A serine at the start of a helix marks this site on an acyl carrier protein from the Bacteroidota/Chlorobiota group: it is where such proteins carry their phosphopantetheine arm. The binder was an antibody Fv lying along that helix.

Target sequence: MKEKIIGIMAEVFEMPINEFPTEITQGNIENWDSLKHLNLIVELEDAFDKSFEPEEIGEMTSMDKIIEMIEK

Starting Fv: VH: QVQLQQSGPRLVRPSQTLSLTCAISGDSIDTYGIAYSWIRQSPSRGLEWLGRTIFVDSWSNDYAVSVKSRITVNPDTSRNQFTLQLNSVTPEDTALYYCARSDVLNRRGAFEYWGQGTLVTVSS VL: QSALTQPASVSGSPGQSITISCTGTSSNVKGLKRVSWYQQHPDKAPKVLLYDNSKRASGVSSRFSGSKSGNTASLTISGLQAEDQADYHCSSRASPTTMVFGGGTKLTVL

Modelled complex:
Amino acid sequence: MKEKIIGIMAEVFEMPINEFPTEITQGNIENWDSLKHLNLIVELEDAFDKSFEPEEIGEMTSMDKIIEMIEK
Amino acid sequence: QVQLQQSGPRLVRPSQTLSLTCAISGDSIDTYGIAYSWIRQSPSRGLEWLGRTIFVDSWSNDYAVSVKSRITVNPDTSRNQFTLQLNSVTPEDTALYYCARSDVLNRRGAFEYWGQGTLVTVSS
Amino acid sequence: QSALTQPASVSGSPGQSITISCTGTSSNVKGLKRVSWYQQHPDKAPKVLLYDNSKRASGVSSRFSGSKSGNTASLTISGLQAEDQADYHCSSRASPTTMVFGGGTKLTVL
């Protein structure tokens, strides 16, 4: 799961996978602005066949939170 | 209730710029995560998405590859409207033009609201 | 041709059920994204029927249903009525920010 999410992030954020920090958070990835966040959510919903609520979307700012919301 | 009202000329000469306006009522154009698109329809190509403007803390534009070099979509918050400019038109750009509104997150970008359509003819 | 393939026409009799397909034609290995469906009567703007593959837009009859399996989405109209005679279009994302439409299907109610 994590590898699939990182692949999606790399495509959306337009950055190589080897440039990702150990702790993947919005605060640690400069390219992760509001537009990129929206684009990431759209791709995650398609890739995992999910529908996220607005409050969930606002919390999905780290790998751990993203995995948590996908696994619900 | 949201409504989209289109305006603009119906005849444009080849090589000129096609310009259309879409006025929005019932909502502010700068609503977070809402996109405003131009879509055209012709017998030979059917419905063709051309491009959009979207507000996500700031304005961003996205365009179809087929028209990317010639198209501009501009929001105007003071008039609550957005425009299409398509440069260097040819008879191949003759079509029925629609503006449309979509909610990227809550409706997966489906076009829930459409303008009435404007038939634009490009000929000499 | 269109990025999404639909049959050019379908027909059915009042009371029957019909299905219109929408198939991704891209070489993209990710497959068809979530689909929306539109009904268009002559000289009218398209009207959204379904979004997110199967969710009905506000005010749309339960006679309209949708599904998606792999690279193909389907719109099913049950209890066919004369008023269902129209063009039907599918749409999906081509990228995180861009959209494409199918070529359209003319439904005739005989």

All structures and changes in binding were computed, and none was measured experimentally. H: and L: mark the antibody's heavy and light chains, each numbered sequentially, and unprefixed residues belong to the target.

The first design changed L:Pro96 to Tyr in CDR-L3, where proline rested on Asn39 and Glu43. Predicted binding was about unchanged, so the starting Fv remained the current lead. Tyrosine also reached Glu11, Val12 and Val42, but CDR-L1 lost salt bridges to Glu43 and Asp49, perhaps cancelling the gain.

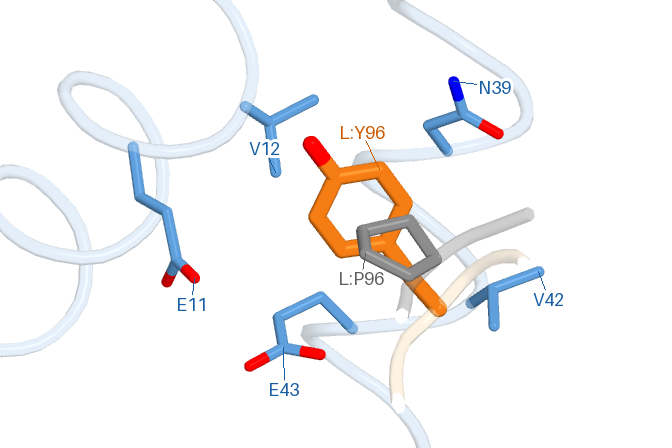
L:Pro96 to Tyr near Val12, Asn39 and Glu43, with the old side chain gray, the new one orange and target residues blue. Throughout, dashed lines are the polar contacts of just the one model drawn; the discussion ignores those that don't recur across predictions.

Next came L:Pro96 to Lys, at the same spot against Asn39 and Glu43. This was expected to hurt. Lysine touched the same residues without forming a salt bridge, so it may have sacrificed proline's rigidity for nothing.

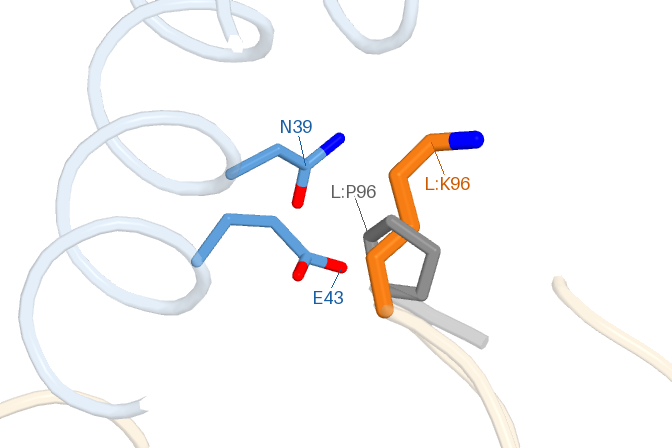
L:Pro96 to Lys beside Asn39 and Glu43.

In CDR-H3, H:Leu105 to Phe replaced a side chain nestled against Leu38 and Ile57. Predicted binding was reduced. The complex could not be modelled reliably, leaving a poor fit for the larger ring as only a guess.

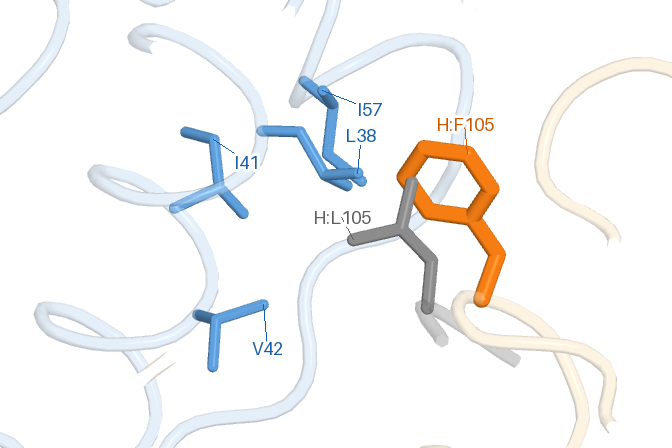
H:Leu105 to Phe among Leu38, Ile41, Val42 and Ile57.

H:Ser58 to Arg altered a CDR-H2 position with no consistent target contact. Predicted binding improved, and this became the current lead. Arginine formed a salt bridge with Asp33 and lay against Leu35, probably because it could span a gap that serine could not.

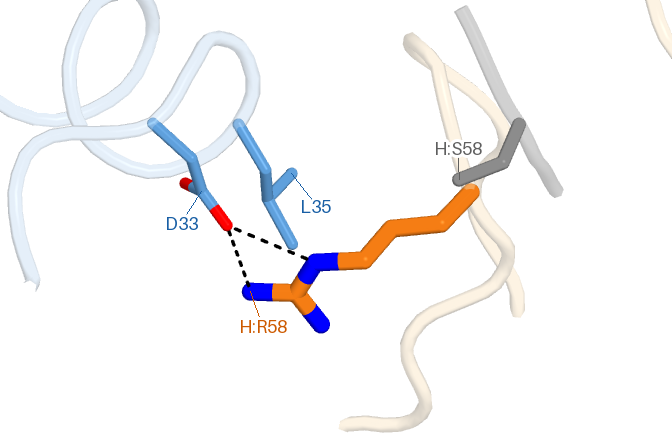
H:Ser58 to Arg with Asp33 and Leu35.

The next design combined H:Arg52 to Ala, H:Asp57 to Gly and L:Arg34 to Lys. In CDR-H2, H:Arg52 had grazed Asn39 and H:Asp57 had hydrogen-bonded to Ser34. In CDR-L1, L:Arg34 had paired with Asp46 and Asp49 and bonded to the backbone of Glu45 and Lys50. Predicted binding barely moved, and the set was dropped. The Fv shifted, neither new heavy-chain residue held a contact, and lysine missed Asp49. New interactions, including a hydrogen bond from H:Arg108 to the Phe52 backbone, may have compensated.

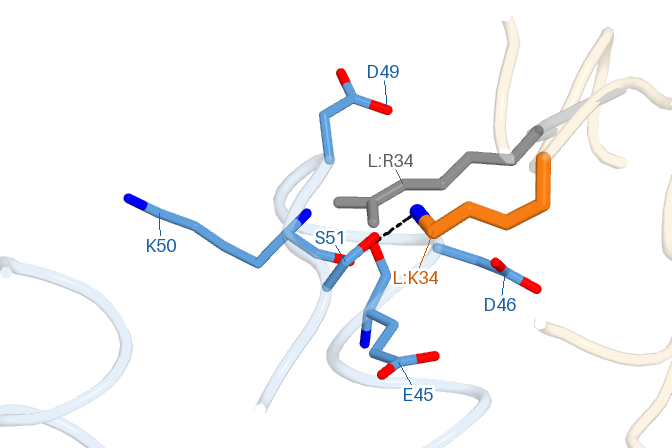
L:Arg34 to Lys near Glu45, Asp46 and Asp49, with the old binder overlaid on the new pose.

L:Arg93 to Thr removed a CDR-L3 side chain that lay on Val42 and formed salt bridges with Glu43 and Asp46. Predicted binding fell sharply. No dependable pose emerged, though a short, neutral threonine seems unlikely to replace those interactions.

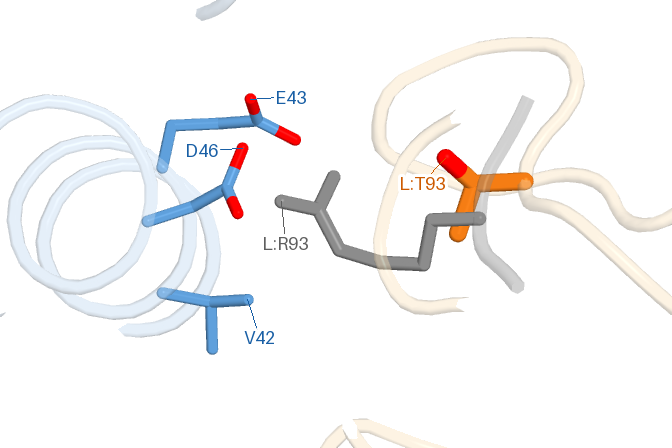
L:Arg93 to Thr with Val42, Glu43 and Asp46.

H:Ser60 to Val changed a CDR-H2 residue touching Leu35. The replacement was expected to hurt. Valine still met Leu35, but contacts rearranged elsewhere, with H:Val56 leaving Ser34 and L:Arg34 leaving Asp49. The branched side chain may have been awkward to accommodate.

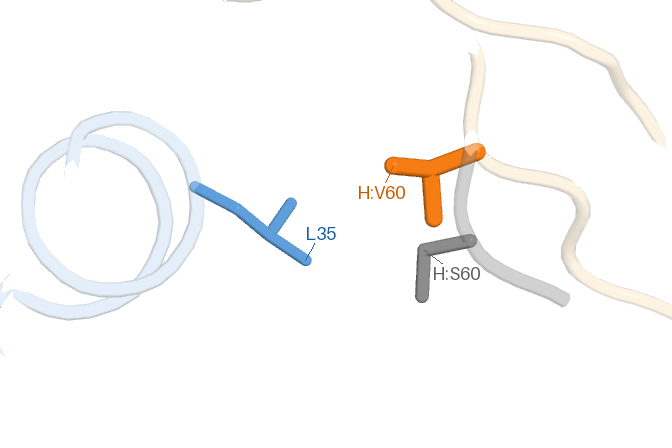
H:Ser60 to Val beside Leu35.

In CDR-L1, L:Lys33 to Arg exchanged a residue that paired with Glu43 and leaned on Asp46. With predicted binding improved, this took over as the current lead. Arginine kept the Glu43 bridge and added nothing, so the contacts did not explain the gain.

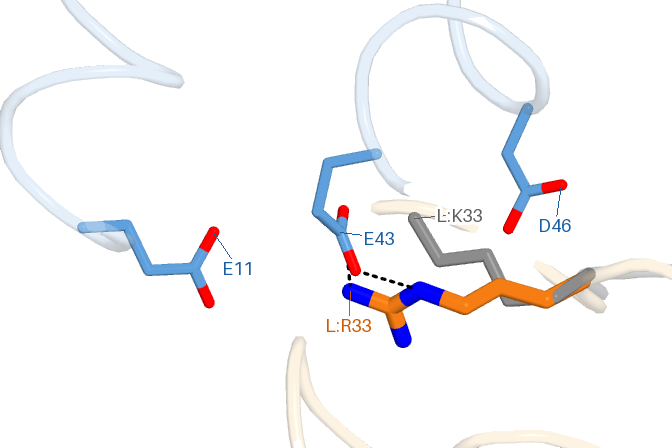
L:Lys33 to Arg near Glu11, Glu43 and Asp46.

L:Arg93 to Tyr revisited the arginine spanning Val42, Glu43 and Asp46. It was expected to hurt badly. Tyrosine retained only Val42, and the Fv moved, separating H:Arg108 from Glu45. Packing alone apparently could not substitute for positive charge here.

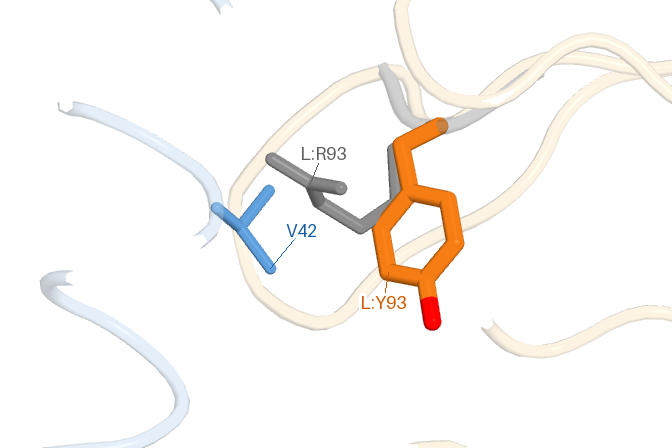
L:Arg93 to Tyr beside Val42, with the old binder overlaid on the new pose.

H:Tyr32 to Phe took the hydroxyl off a CDR-H1 residue that just brushed Leu38. Predicted binding was essentially unchanged, and the current lead stood. Phenylalanine made no lasting contact, consistent with a peripheral position.

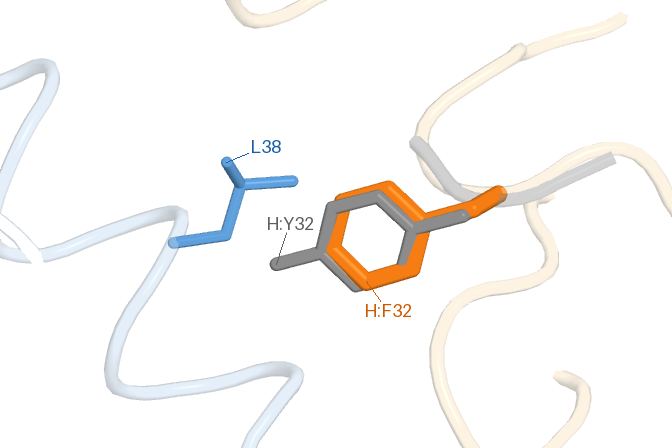
H:Tyr32 to Phe near Leu38.

L:Pro96 to Trp replaced a proline that by then touched Glu11, Val12 and Glu43. The result was reduced predicted binding. Tryptophan lay instead against Leu35, Leu38 and Val42 and hydrogen-bonded to Asn39, while L:Arg34 lost Asp49. Its bulk may have kept it from the spot proline had occupied.

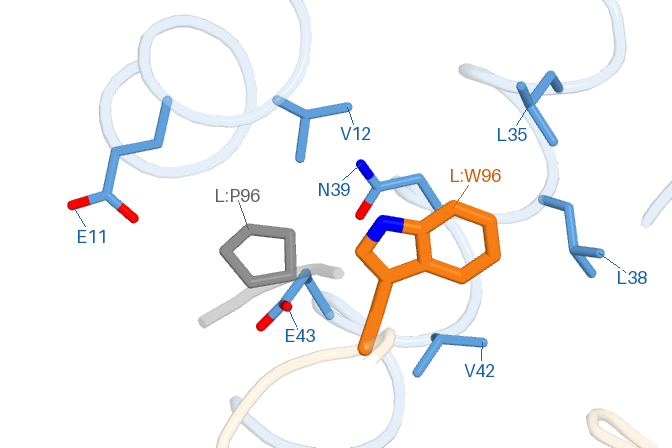
L:Pro96 to Trp with Glu11, Val12, Leu35, Leu38 and Asn39.

H:Ser60 to Thr added a methyl group to the serine against Leu35. Predicted binding was greatly reduced. Threonine kept that contact, while H:Leu105 lost Ile57. Together with valine, this suggested that branching was unwelcome, although the contacts hardly accounted for so large a drop.

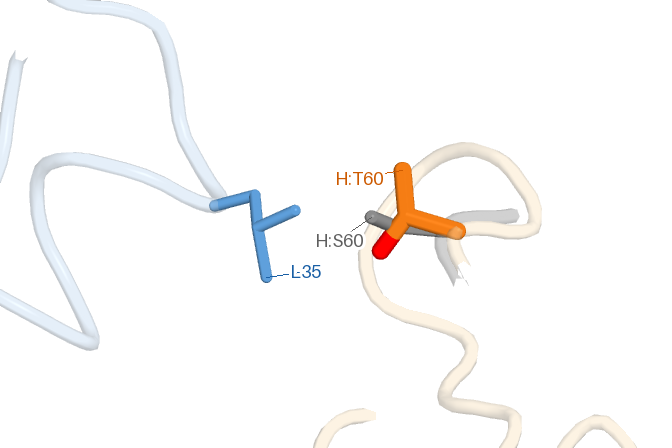
H:Ser60 to Thr beside Leu35.

Another design joined H:Tyr32 to Phe, H:Val56 to Ala and L:Arg34 to Lys. The tyrosine had skimmed Leu38, the CDR-H2 valine had touched Ser34 and Leu35, and the arginine had held Asp46, Asp49 and nearby backbone. Together the replacements were expected to help, and all entered the current lead. Phenylalanine met Ser34 and alanine kept Leu35. Lysine packed against Glu45 and Asp46 and made backbone hydrogen bonds with Asp46 and Lys50. Elsewhere, H:Leu105 gained Ile41 and L:Asp52 bonded to Ser51. Smaller side chains may have let the surfaces settle together, but no single replacement could be credited.

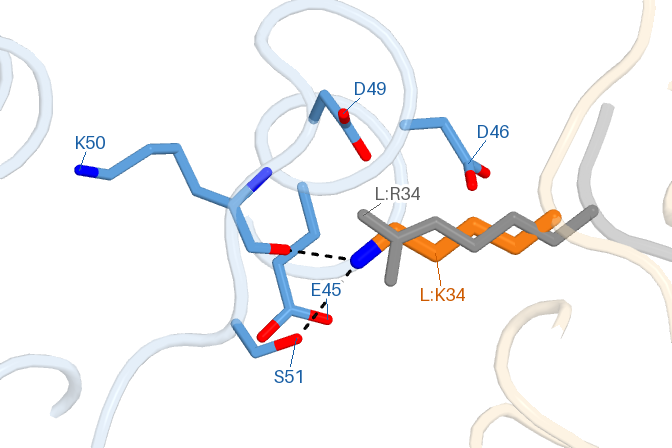
L:Arg34 to Lys with Glu45, Asp46, Asp49, Lys50 and Ser51.

On this background, L:Pro96 to Tyr was tried again, with proline still against Glu11, Val12 and Glu43. Predicted binding improved, making this the current lead. Tyrosine kept those contacts and added Asn39. H:Ile54 reached Leu38 and L:Arg33 paired with Asp46, although L:Arg93 lost Glu43. Since the same replacement had been neutral earlier, its benefit probably depended on the intervening changes.

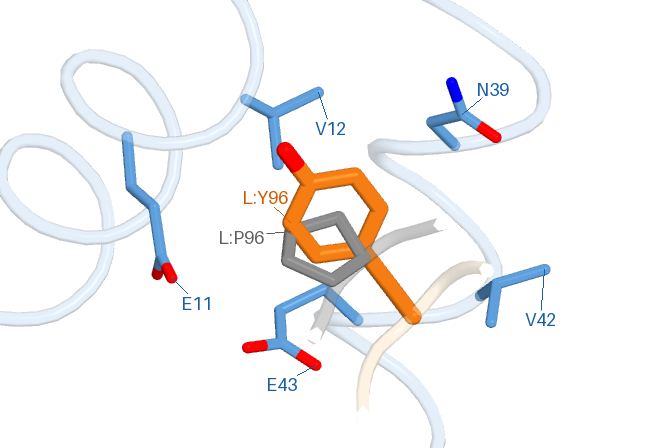
L:Pro96 to Tyr among Glu11, Val12, Asn39, Val42 and Glu43.

H:Arg108 to Trp replaced a CDR-H3 residue that formed a salt bridge with Glu45, touched Ser51 and bonded to the Phe52 backbone. Predicted binding declined. Tryptophan merely rested on Glu45, suggesting that arginine's polar interactions mattered more than its size.

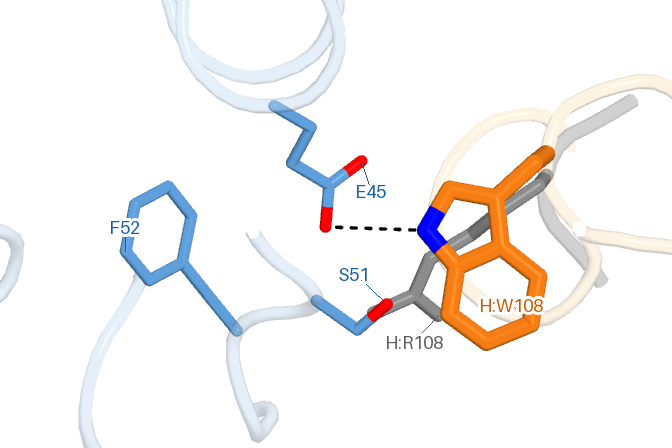
H:Arg108 to Trp near Glu45, Ser51 and Phe52.

L:Lys34 to Asp reversed a charge that now paired with Asp49, on a residue also contacting Glu45, Asp46, Lys50 and Ser51. This was expected to hurt severely. Aspartate lost those interactions and sat close to Asp46, where repulsion was the likely penalty.

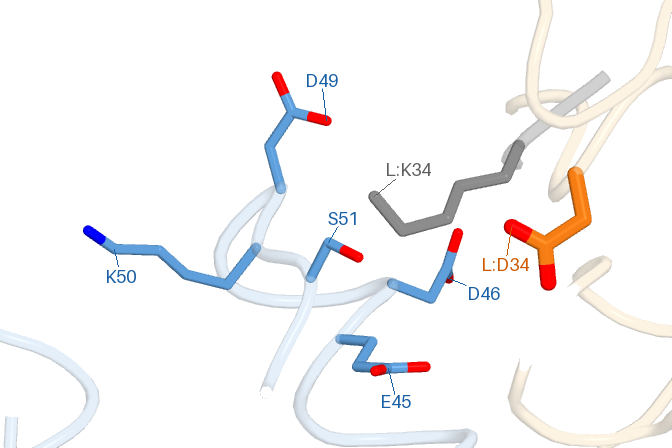
L:Lys34 to Asp with Glu45, Asp46, Asp49, Lys50 and Ser51.

The best design overall carried H:Tyr32 to Phe, H:Val56 to Ala, H:Ser58 to Arg, L:Lys33 to Arg, L:Arg34 to Lys and L:Pro96 to Tyr. Its interface was modelled with confidence, and predicted binding was greatly improved over the start.

Its sequence: VH: QVQLQQSGPRLVRPSQTLSLTCAISGDSIDTFGIAYSWIRQSPSRGLEWLGRTIFADRWSNDYAVSVKSRITVNPDTSRNQFTLQLNSVTPEDTALYYCARSDVLNRRGAFEYWGQGTLVTVSS VL: QSALTQPASVSGSPGQSITISCTGTSSNVKGLRKVSWYQQHPDKAPKVLLYDNSKRASGVSSRFSGSKSGNTASLTISGLQAEDQADYHCSSRASYTTMVFGGGTKLTVL

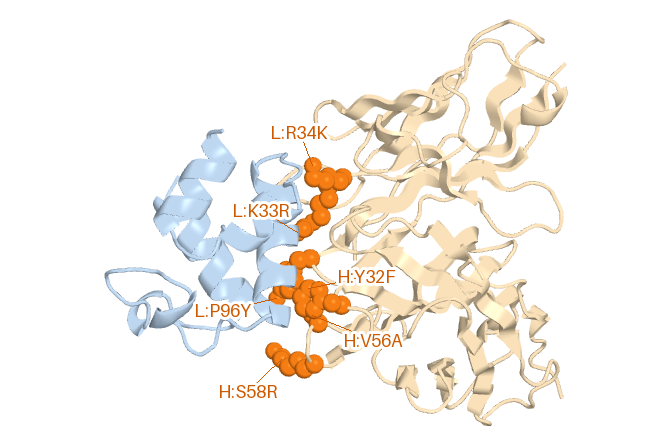
The final complex, with the target pale blue, the binder pale orange and side chains that differ from the start as orange spheres.

For this target, the predictions favored long, positive side chains facing the acidic surface: L:Arg33 at Glu43 and Asp46, L:Arg93 at Asp46, L:Lys34 at Asp49, H:Arg108 at Glu45 and H:Arg58 at Asp33. Around Leu35, Leu38, Ile41 and Ile57, they favored modest aliphatic residues, notably H:Leu105, with a small, unbranched H:Ser60 beside Leu35. L:Tyr96 suited the surface between Val12 and Glu43 once the other replacements were present. They disfavored neutral replacements for L:Arg93 or H:Arg108, an acid at L:34, valine or threonine at H:60, phenylalanine at H:105, and lysine or tryptophan at L:96.